The target is a START-like domain-containing protein from Bacteroidota.

Target sequence: MAAKKQQYQLEFVLSYSSFSALWDMISTPEGLEAWFADKAERTENNAIRFEWGGQQQTANIKNIKTNEYARFHWEDTPEKYFFEFRLAKNELTGELTLIITDFAFPDDMDDEKQLWESCVSNLCRVLGM

Starting minibinder sequence: SRLTRREARRVVRLARRLAAQGFSPREIVERLKAEFRASGADAEVIRSLESLSGSDNPDRLVPHVYRLARRLR

Folding the sequences together gives this model.
Amino acid sequence: MAAKKQQYQLEFVLSYSSFSALWDMISTPEGLEAWFADKAERTENNAIRFEWGGQQQTANIKNIKTNEYARFHWEDTPEKYFFEFRLAKNELTGELTLIITDFAFPDDMDDEKQLWESCVSNLCRVLGM
Amino acid sequence: SRLTRREARRVVRLARRLAAQGFSPREIVERLKAEFRASGADAEVIRSLESLSGSDNPDRLVPHVYRLARRLR
């Protein structure tokens, strides 16, 4: 039987106050190109073609619920797997939280989390945090 | 797949170590290629590593190596 990935979440509390700007960064190819990938281009098949170091990987857009979450599926993986960006705002403090949901094999979990931390560090830098 | 999980982890750890020691992206890629040739890696793996030799600096290379290694598994 094929090995099975396990779902995990990471939460990043951001000291950035513009919900709409952060939403654009996580939900559009133009925004994702600024922090997540070297290049990002919308395809005709409701997907985004990402590029890192000359290597391409395409993610299907599973669903985008405006001002809530954007969910993607790497097209070369089983349909049950996805990665997702979700934004939440603490109404009392005004702090924004970026919640990332992804799937990884248990043995890869620490490395995958480190990769996400690097990506979010890029996001924070781009936003001037 | 073209890499086992163990091989993929070894590639990434080597890349991290070389970057920390101050090797350039080109030097890192050449050492990764040599390591995989010695381990019997096929030509496709070697070509994929070579595609990363144009990176701007070592710190940007390591995430790219990780993504490549993950895809080759």

All structures and binding outcomes described here were computed by a model, and none was measured.

The first variant changed the binder's R to Y at position 16, A to K at 19, N to Y at 57 and P to I at 63. R16, in helix 1, had formed a salt bridge with target D111, while P63, in helix 4, only grazed target L115 and S118. The other two had no steady contact. Predicted binding was greatly improved, and the variant became the incumbent. In a shifted pose, I63 packed against target W52, L115, S118 and C119, Y16 hydrogen-bonded to the target backbone at D111 and L115, and Y57 lay against target R125. Binder R13 also gained a salt bridge with target D111. Better burial of nonpolar surface probably helped, though no single mutation could be credited.

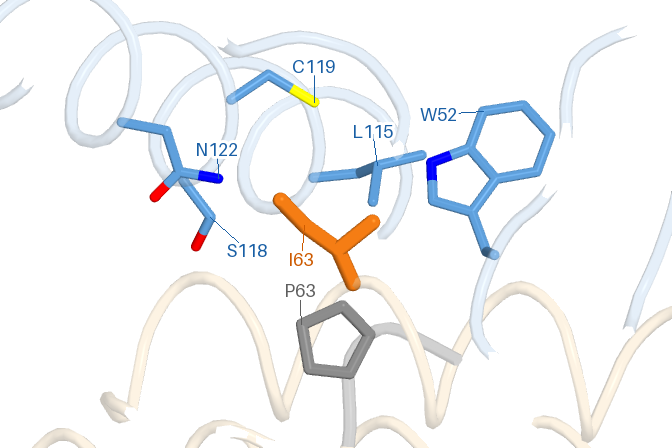
P to I at position 63, with the old side chain gray, the new one orange, and target W52, L115, S118, C119 and N122 blue. In every panel, a dashed line is a polar contact in that particular model; the text goes by what most predictions agree on, which may be fewer bonds.

Next came A to S at position 8, K to V at 33 and R to V at 67. Only R67, in helix 4, had engaged the target, resting on its W52 and hydrogen-bonding to its Q57. The mutations improved predicted binding, and all were carried forward. V67 sat against target W52 and Q55, while S8 and V33 made no lasting contact. A compact nonpolar group may have suited the tryptophan's surroundings better than a long charged one.

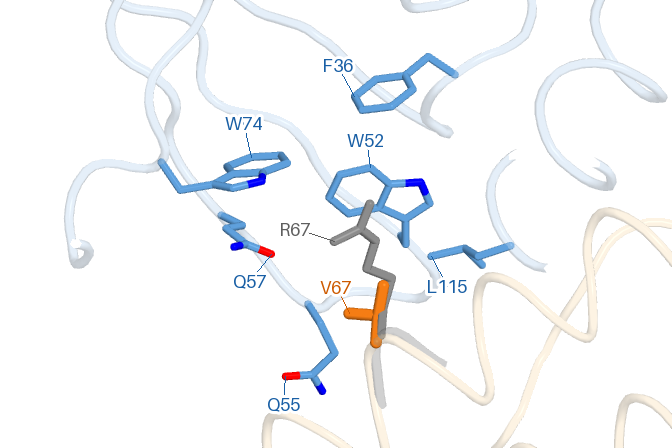
R to V at position 67, beside target W52, Q55 and Q57.

Another variant combined Y to L at position 16, D to N at 59, Y to F at 66 and V to P at 67. Y16 had hydrogen-bonded to the target backbone, D59 to target S118 and S121, and Y66 to target E112, while V67 touched target W52 and Q55. Predicted binding was sharply reduced. The binder could not be placed reliably, so no contacts explained the loss. Proline may have disrupted helix 4, and both tyrosine hydroxyls were gone.

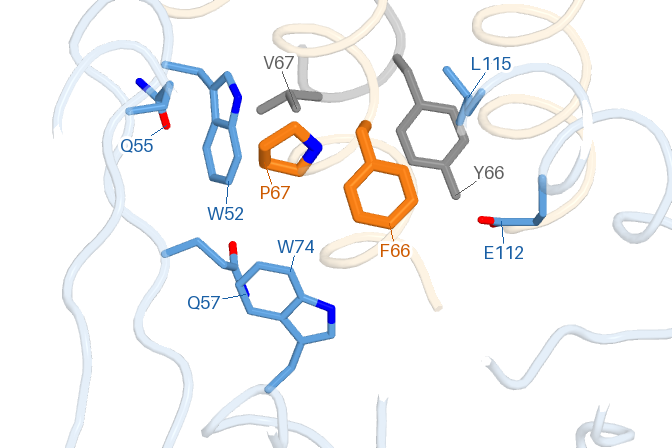
Y to F at position 66 and V to P at 67, with target W52, Q55, E112 and L115.

The incumbent then received V to I at position 12, D to E at 59, V to R at 62 and R to V at 73. D59 had bonded to the target serines, whereas V12 merely brushed target D111, V62 target L115 and S118, and R73 target D108. The result was a large reduction in predicted binding, again without a dependable pose. One guess is that arginine was too bulky and polar to fit beside target L115.

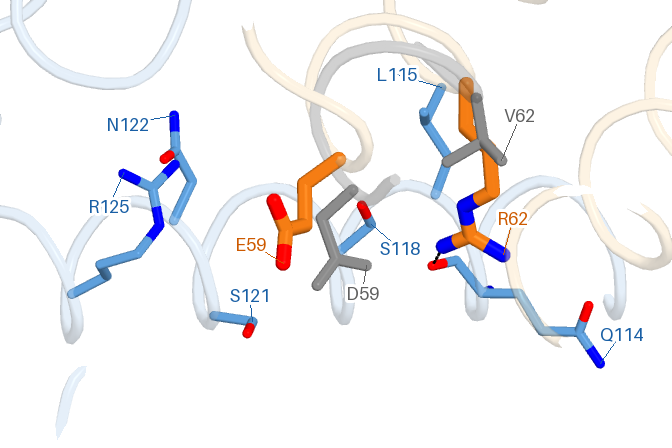
D to E at position 59 and V to R at 62, near target L115, S118 and S121.

R to K at position 13 was paired with Y to R at 66. R13 had made a salt bridge with target D111 and a hydrogen bond to the backbone of target D107, and Y66 had lain against target E112 and L115. Predicted binding was strongly reduced. K13 kept the bridge but lost the backbone bond, and R66 formed a salt bridge with target E112 but no longer packed against it. Complementary charge apparently could not replace the fit of the original side chains.

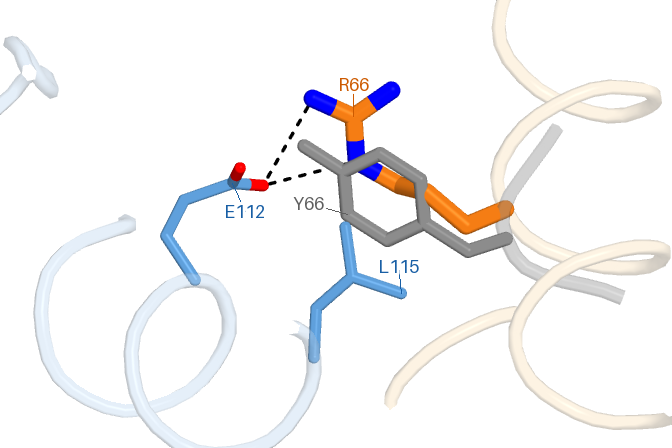
Y to R at position 66, with target E112 and L115.

The next mutations were Y to W at position 16, K to R at 19, Y to F at 57 and D to E at 59. Y16 and D59 had hydrogen-bonded along a target helix, with K19 just reaching target S118 and Y57 touching target R125. This set greatly reduced predicted binding. R19 bonded to target S118 and F57 kept its packing, but W16 lost the backbone bonds and E59 only skimmed the serines. The lost hydrogen bonds likely outweighed the gains.

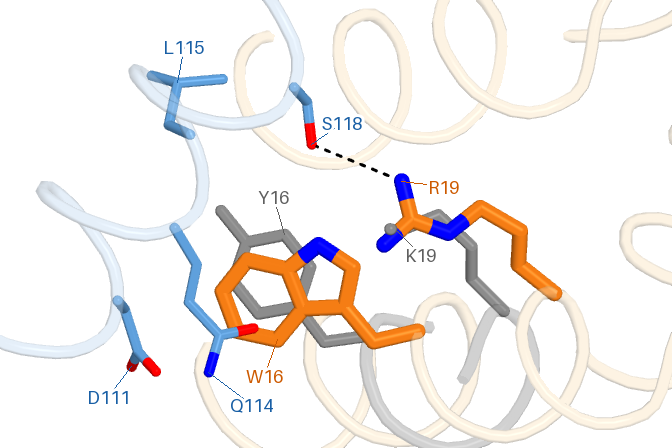
Y to W at position 16 and K to R at 19, with target D111, Q114, L115 and S118.

A further variant carried R to A at position 13, Y to R at 16 and S to N at 53. R13 and Y16 had both contacted target D111, while loop residue S53 had no steady partner. Predicted binding was much reduced. Neither A13 nor N53 engaged the target, and R16 bonded to the side chains of target D111 and Q114 in place of the backbone. Relocating the arginine seemed a poor substitute for having R13 and Y16 together.

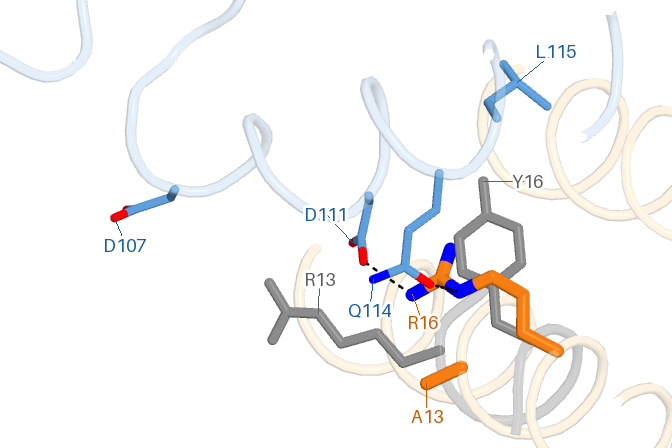
Y to R at position 16 and R to A at 13, near target D107, D111, Q114 and L115.

R to K at position 13, Y to L at 57 and D to E at 59 followed. The original residues had contacted target D107 and D111, target R125, and target S118 and S121, respectively. Predicted binding was heavily reduced. L57 still touched target R125, but K13 retained only its salt bridge, and E59 lost the hydrogen bond to target S121. With every charge preserved, side-chain length and shape were the probable cause.

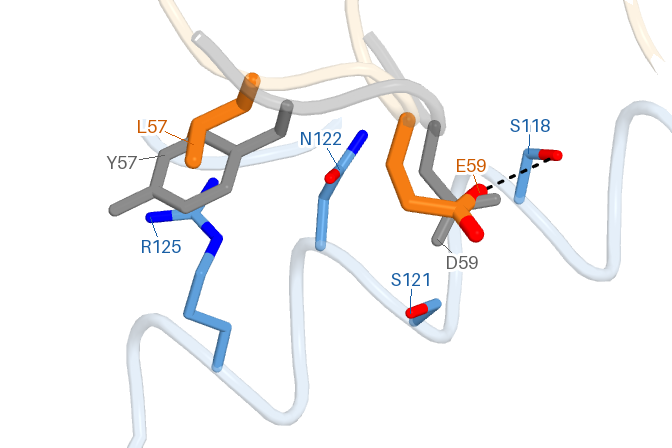
D to E at position 59 and Y to L at 57, with target S118, S121, N122 and R125.

The following variant changed S to R at position 53, Y to N at 57, R to V at 60 and H to K at 64. S53 had been free, Y57 had touched target R125, and R60 and H64 had both bonded to target D38, with H64 also lying on target W52 and G53. Predicted binding was reduced. K64 took over R60's salt bridge but lacked the histidine's packing, N57 and V60 made only faint contacts, and binder D59 lost its bond to target S118. The replacement bridge probably did not offset the looser fit.

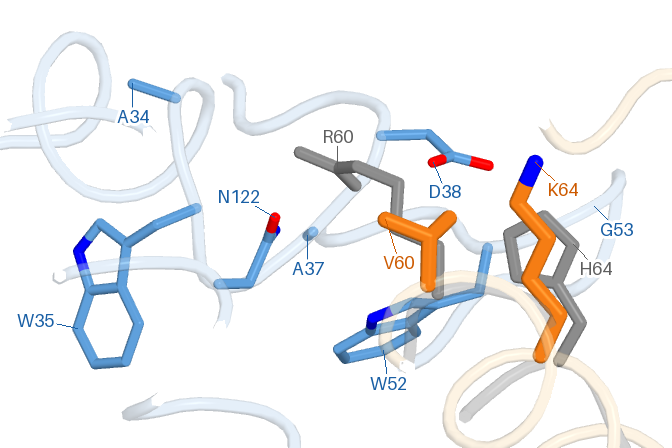
H to K at position 64 and R to V at 60, near target D38, W52, G53 and N122.

Then came R to Q at position 13, K to E at 19, Y to I at 57 and Y to F at 66. On the target, R13 had paired with D111, K19 had grazed S118, Y57 had touched R125 and Y66 had hydrogen-bonded to E112. A large reduction in predicted binding resulted. Q13, E19 and I57 made little or no contact, and F66 packed without a hydrogen bond. Making helix 1 less positive near an acidic stretch of the target may have added to the cost.

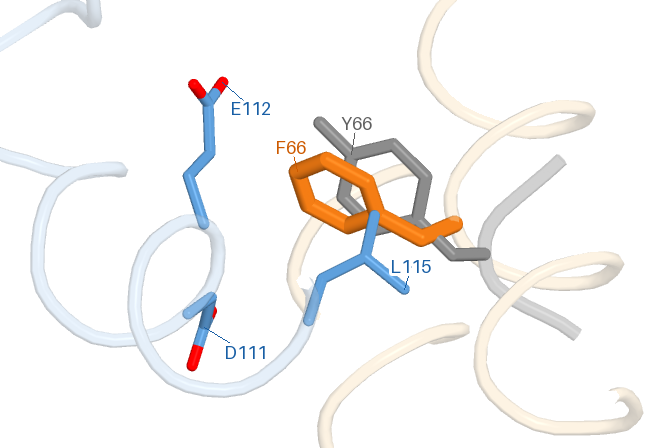
Y to F at position 66, beside target D111, E112 and L115.

Y to F at position 57 was combined with R to M at 60 and R to I at 71. Y57 had rested on target R125, R60 had bridged to target D38, and R71 had touched target Q55 and bonded to the backbone of target Q56. Predicted binding was greatly reduced. F57 and I71 preserved the packing, but the arginines' polar bonds disappeared, suggesting that nonpolar bulk alone was insufficient here.

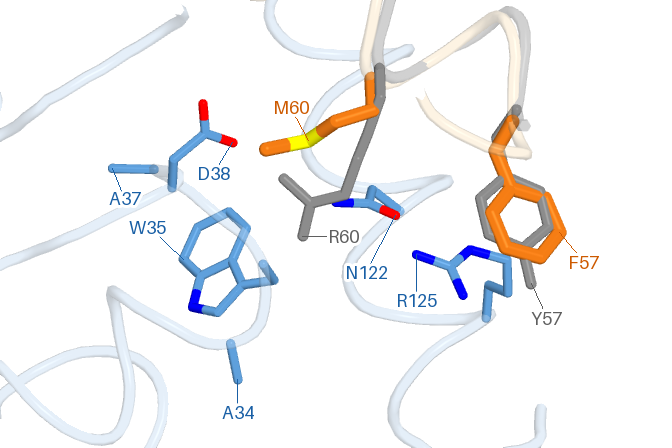
R to M at position 60 and Y to F at 57, with target W35, A37, D38, N122 and R125.

The next variant paired L to Y at position 52 with H to Y at 64. Loop residue L52 had lacked a steady contact, while H64 had bonded to target D38 and lain on target W52 and G53. Predicted binding was improved, making this the incumbent. Y64 kept the ring packing, binder Y52 hydrogen-bonded to target D38 and packed against it and target G53, and binder K19 gained a bond to target S118. The pair probably helped by drawing the loop into the interface while keeping the aspartate satisfied.

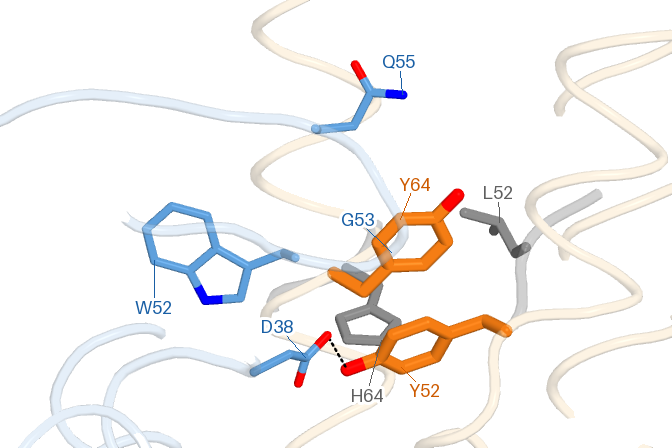
H to Y at position 64 and L to Y at 52, with target D38, W52, G53 and Q55.

On this background, R to V at position 60 was tried with Y to H at 66. R60 had bridged to target D38, albeit near the like charge of target R125, and Y66 had contacted target E112 and L115. Predicted binding was sharply reduced. H66 still bonded to target E112, but V60 hardly reached the target, and binder Y16 and K19 lost bonds to target D111 and S118. Any relief from repulsion was apparently too small to compensate.

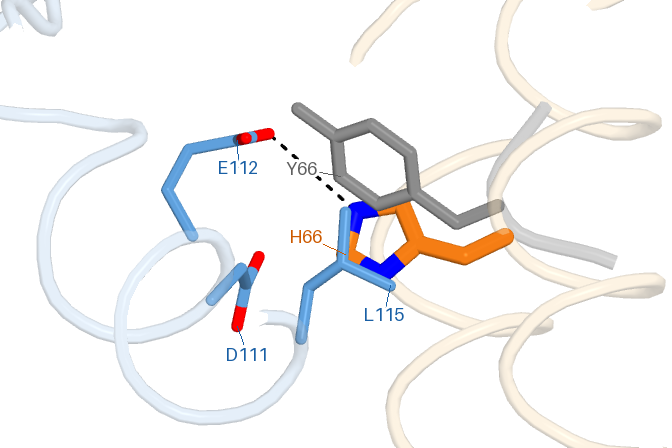
Y to H at position 66, with target D111, E112 and L115.

A related variant added Y to N at position 57 to the same pair, R to V at 60 and Y to H at 66. The old residues had contacted target R125, D38 and E112, respectively. Predicted binding was reduced relative to the incumbent, though less severely than with the pair alone. N57 hydrogen-bonded to target N122 and R125, and binder D59 gained a salt bridge with that arginine, which may have softened the loss.

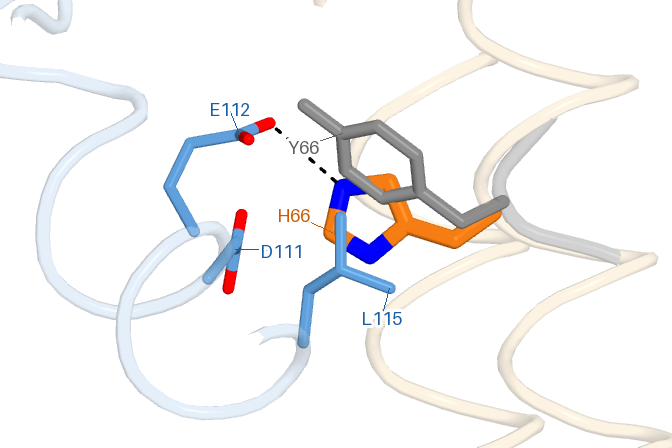
Y to H at position 66 in this variant, beside target D111, E112 and L115.

R to V at position 60 and Y to H at 66 were also combined with L to F at 72. R60 and Y66 had bonded to target D38 and E112, whereas L72, late in helix 4, had no stable contact. Predicted binding was strongly reduced. F72 only brushed target Q55, and seemingly offered little in return for the missing salt bridge and the bonds lost from helix 1.

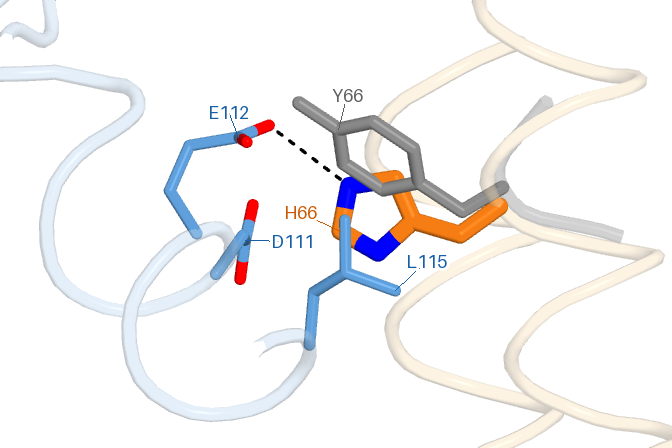
Target D111, E112 and L115 around the Y to H mutation at position 66.

Another set comprised R to Y at position 9, R to H at 60, Y to R at 66 and V to L at 67. R9 and R60 had bridged to target D108 and D38, Y66 had lain on target E112 and L115, and V67 on target W52 and Q55. These mutations greatly reduced predicted binding. The pose shifted, with H60 bonding to target D38 and the backbone of target W35 and F36, and L67 reaching target Q57. However, Y9 lost contact, R66 kept only a salt bridge with target E112, and binder R13 and Y16 loosened. The new contacts likely came at the expense of the fit along the target helix.

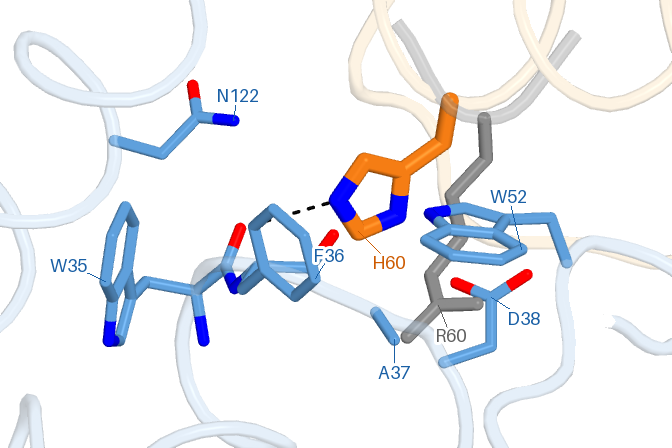
R to H at position 60, with the old binder overlaid on the new pose, near target W35, F36, A37, D38 and W52.

R to M at position 5 was tested with R to A at 60. These arginines had formed salt bridges with target D108 and D38. Predicted binding was much reduced. Both bridges vanished, and binder Y52 lost its hold on target D38 and G53, hinting that R60 also helped organize the neighboring contacts.

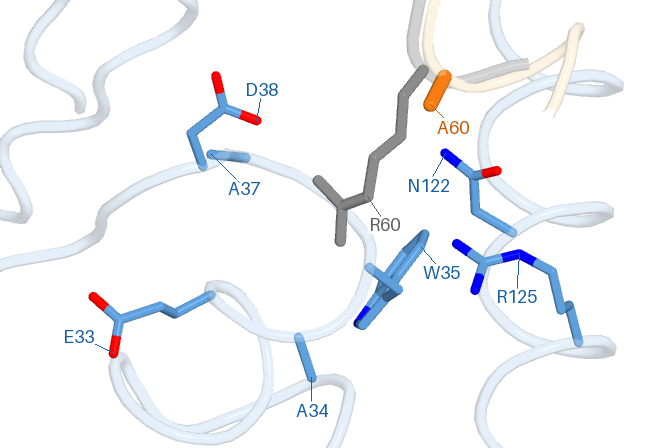
R to A at position 60, near target D38, N122 and R125.

The best design overall was the incumbent that gained Y52 and Y64, having inherited S8, Y16, K19, V33, Y57, I63 and V67. Its interface was modelled with confidence, and its predicted binding was greatly improved over the start.

Final sequence: SRLTRRESRRVVRLAYRLKAQGFSPREIVERLVAEFRASGADAEVIRSLESYSGSDYPDRLVIYVYVLARRLR

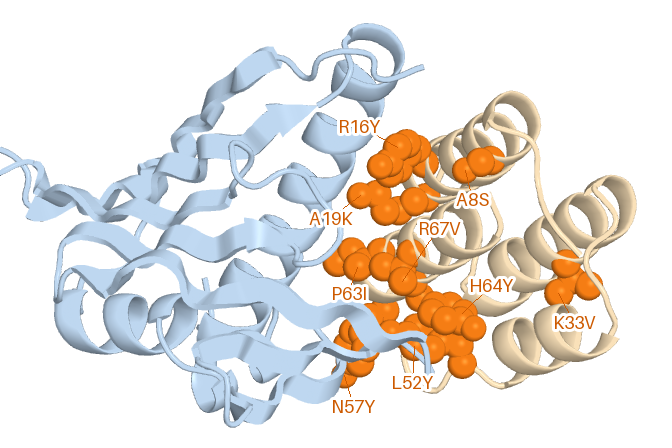
The final complex, with the target pale blue, the binder pale orange, and side chains that differ from the start as orange spheres.

The predictions favored a binder with a nonpolar center: I63 and V67 against target W52 and its neighbors, with an aromatic ring at position 64. Around it they favored tyrosines that both packed and hydrogen-bonded, namely Y16 on the target helix at D111 and L115, Y52 at target D38, and Y66 at target E112. They also favored a short aspartate at position 59 for target S118 and S121, and arginines facing the target's acids, particularly R13 at target D111 and R60 at target D38. Position 57 kept a tyrosine against target R125, although asparagine helped in one weakened background.

Because mutations came in groups, most of these preferences remain inferences. The predictions disfavored variants that removed R60, replaced Y16 or Y66, or put proline at 67 or arginine at 62 in helix 4. Even lysine at 13 and glutamate at 59 appeared only in variants with reduced predicted binding, suggesting that this target needs side chains matched in shape and reach as well as charge.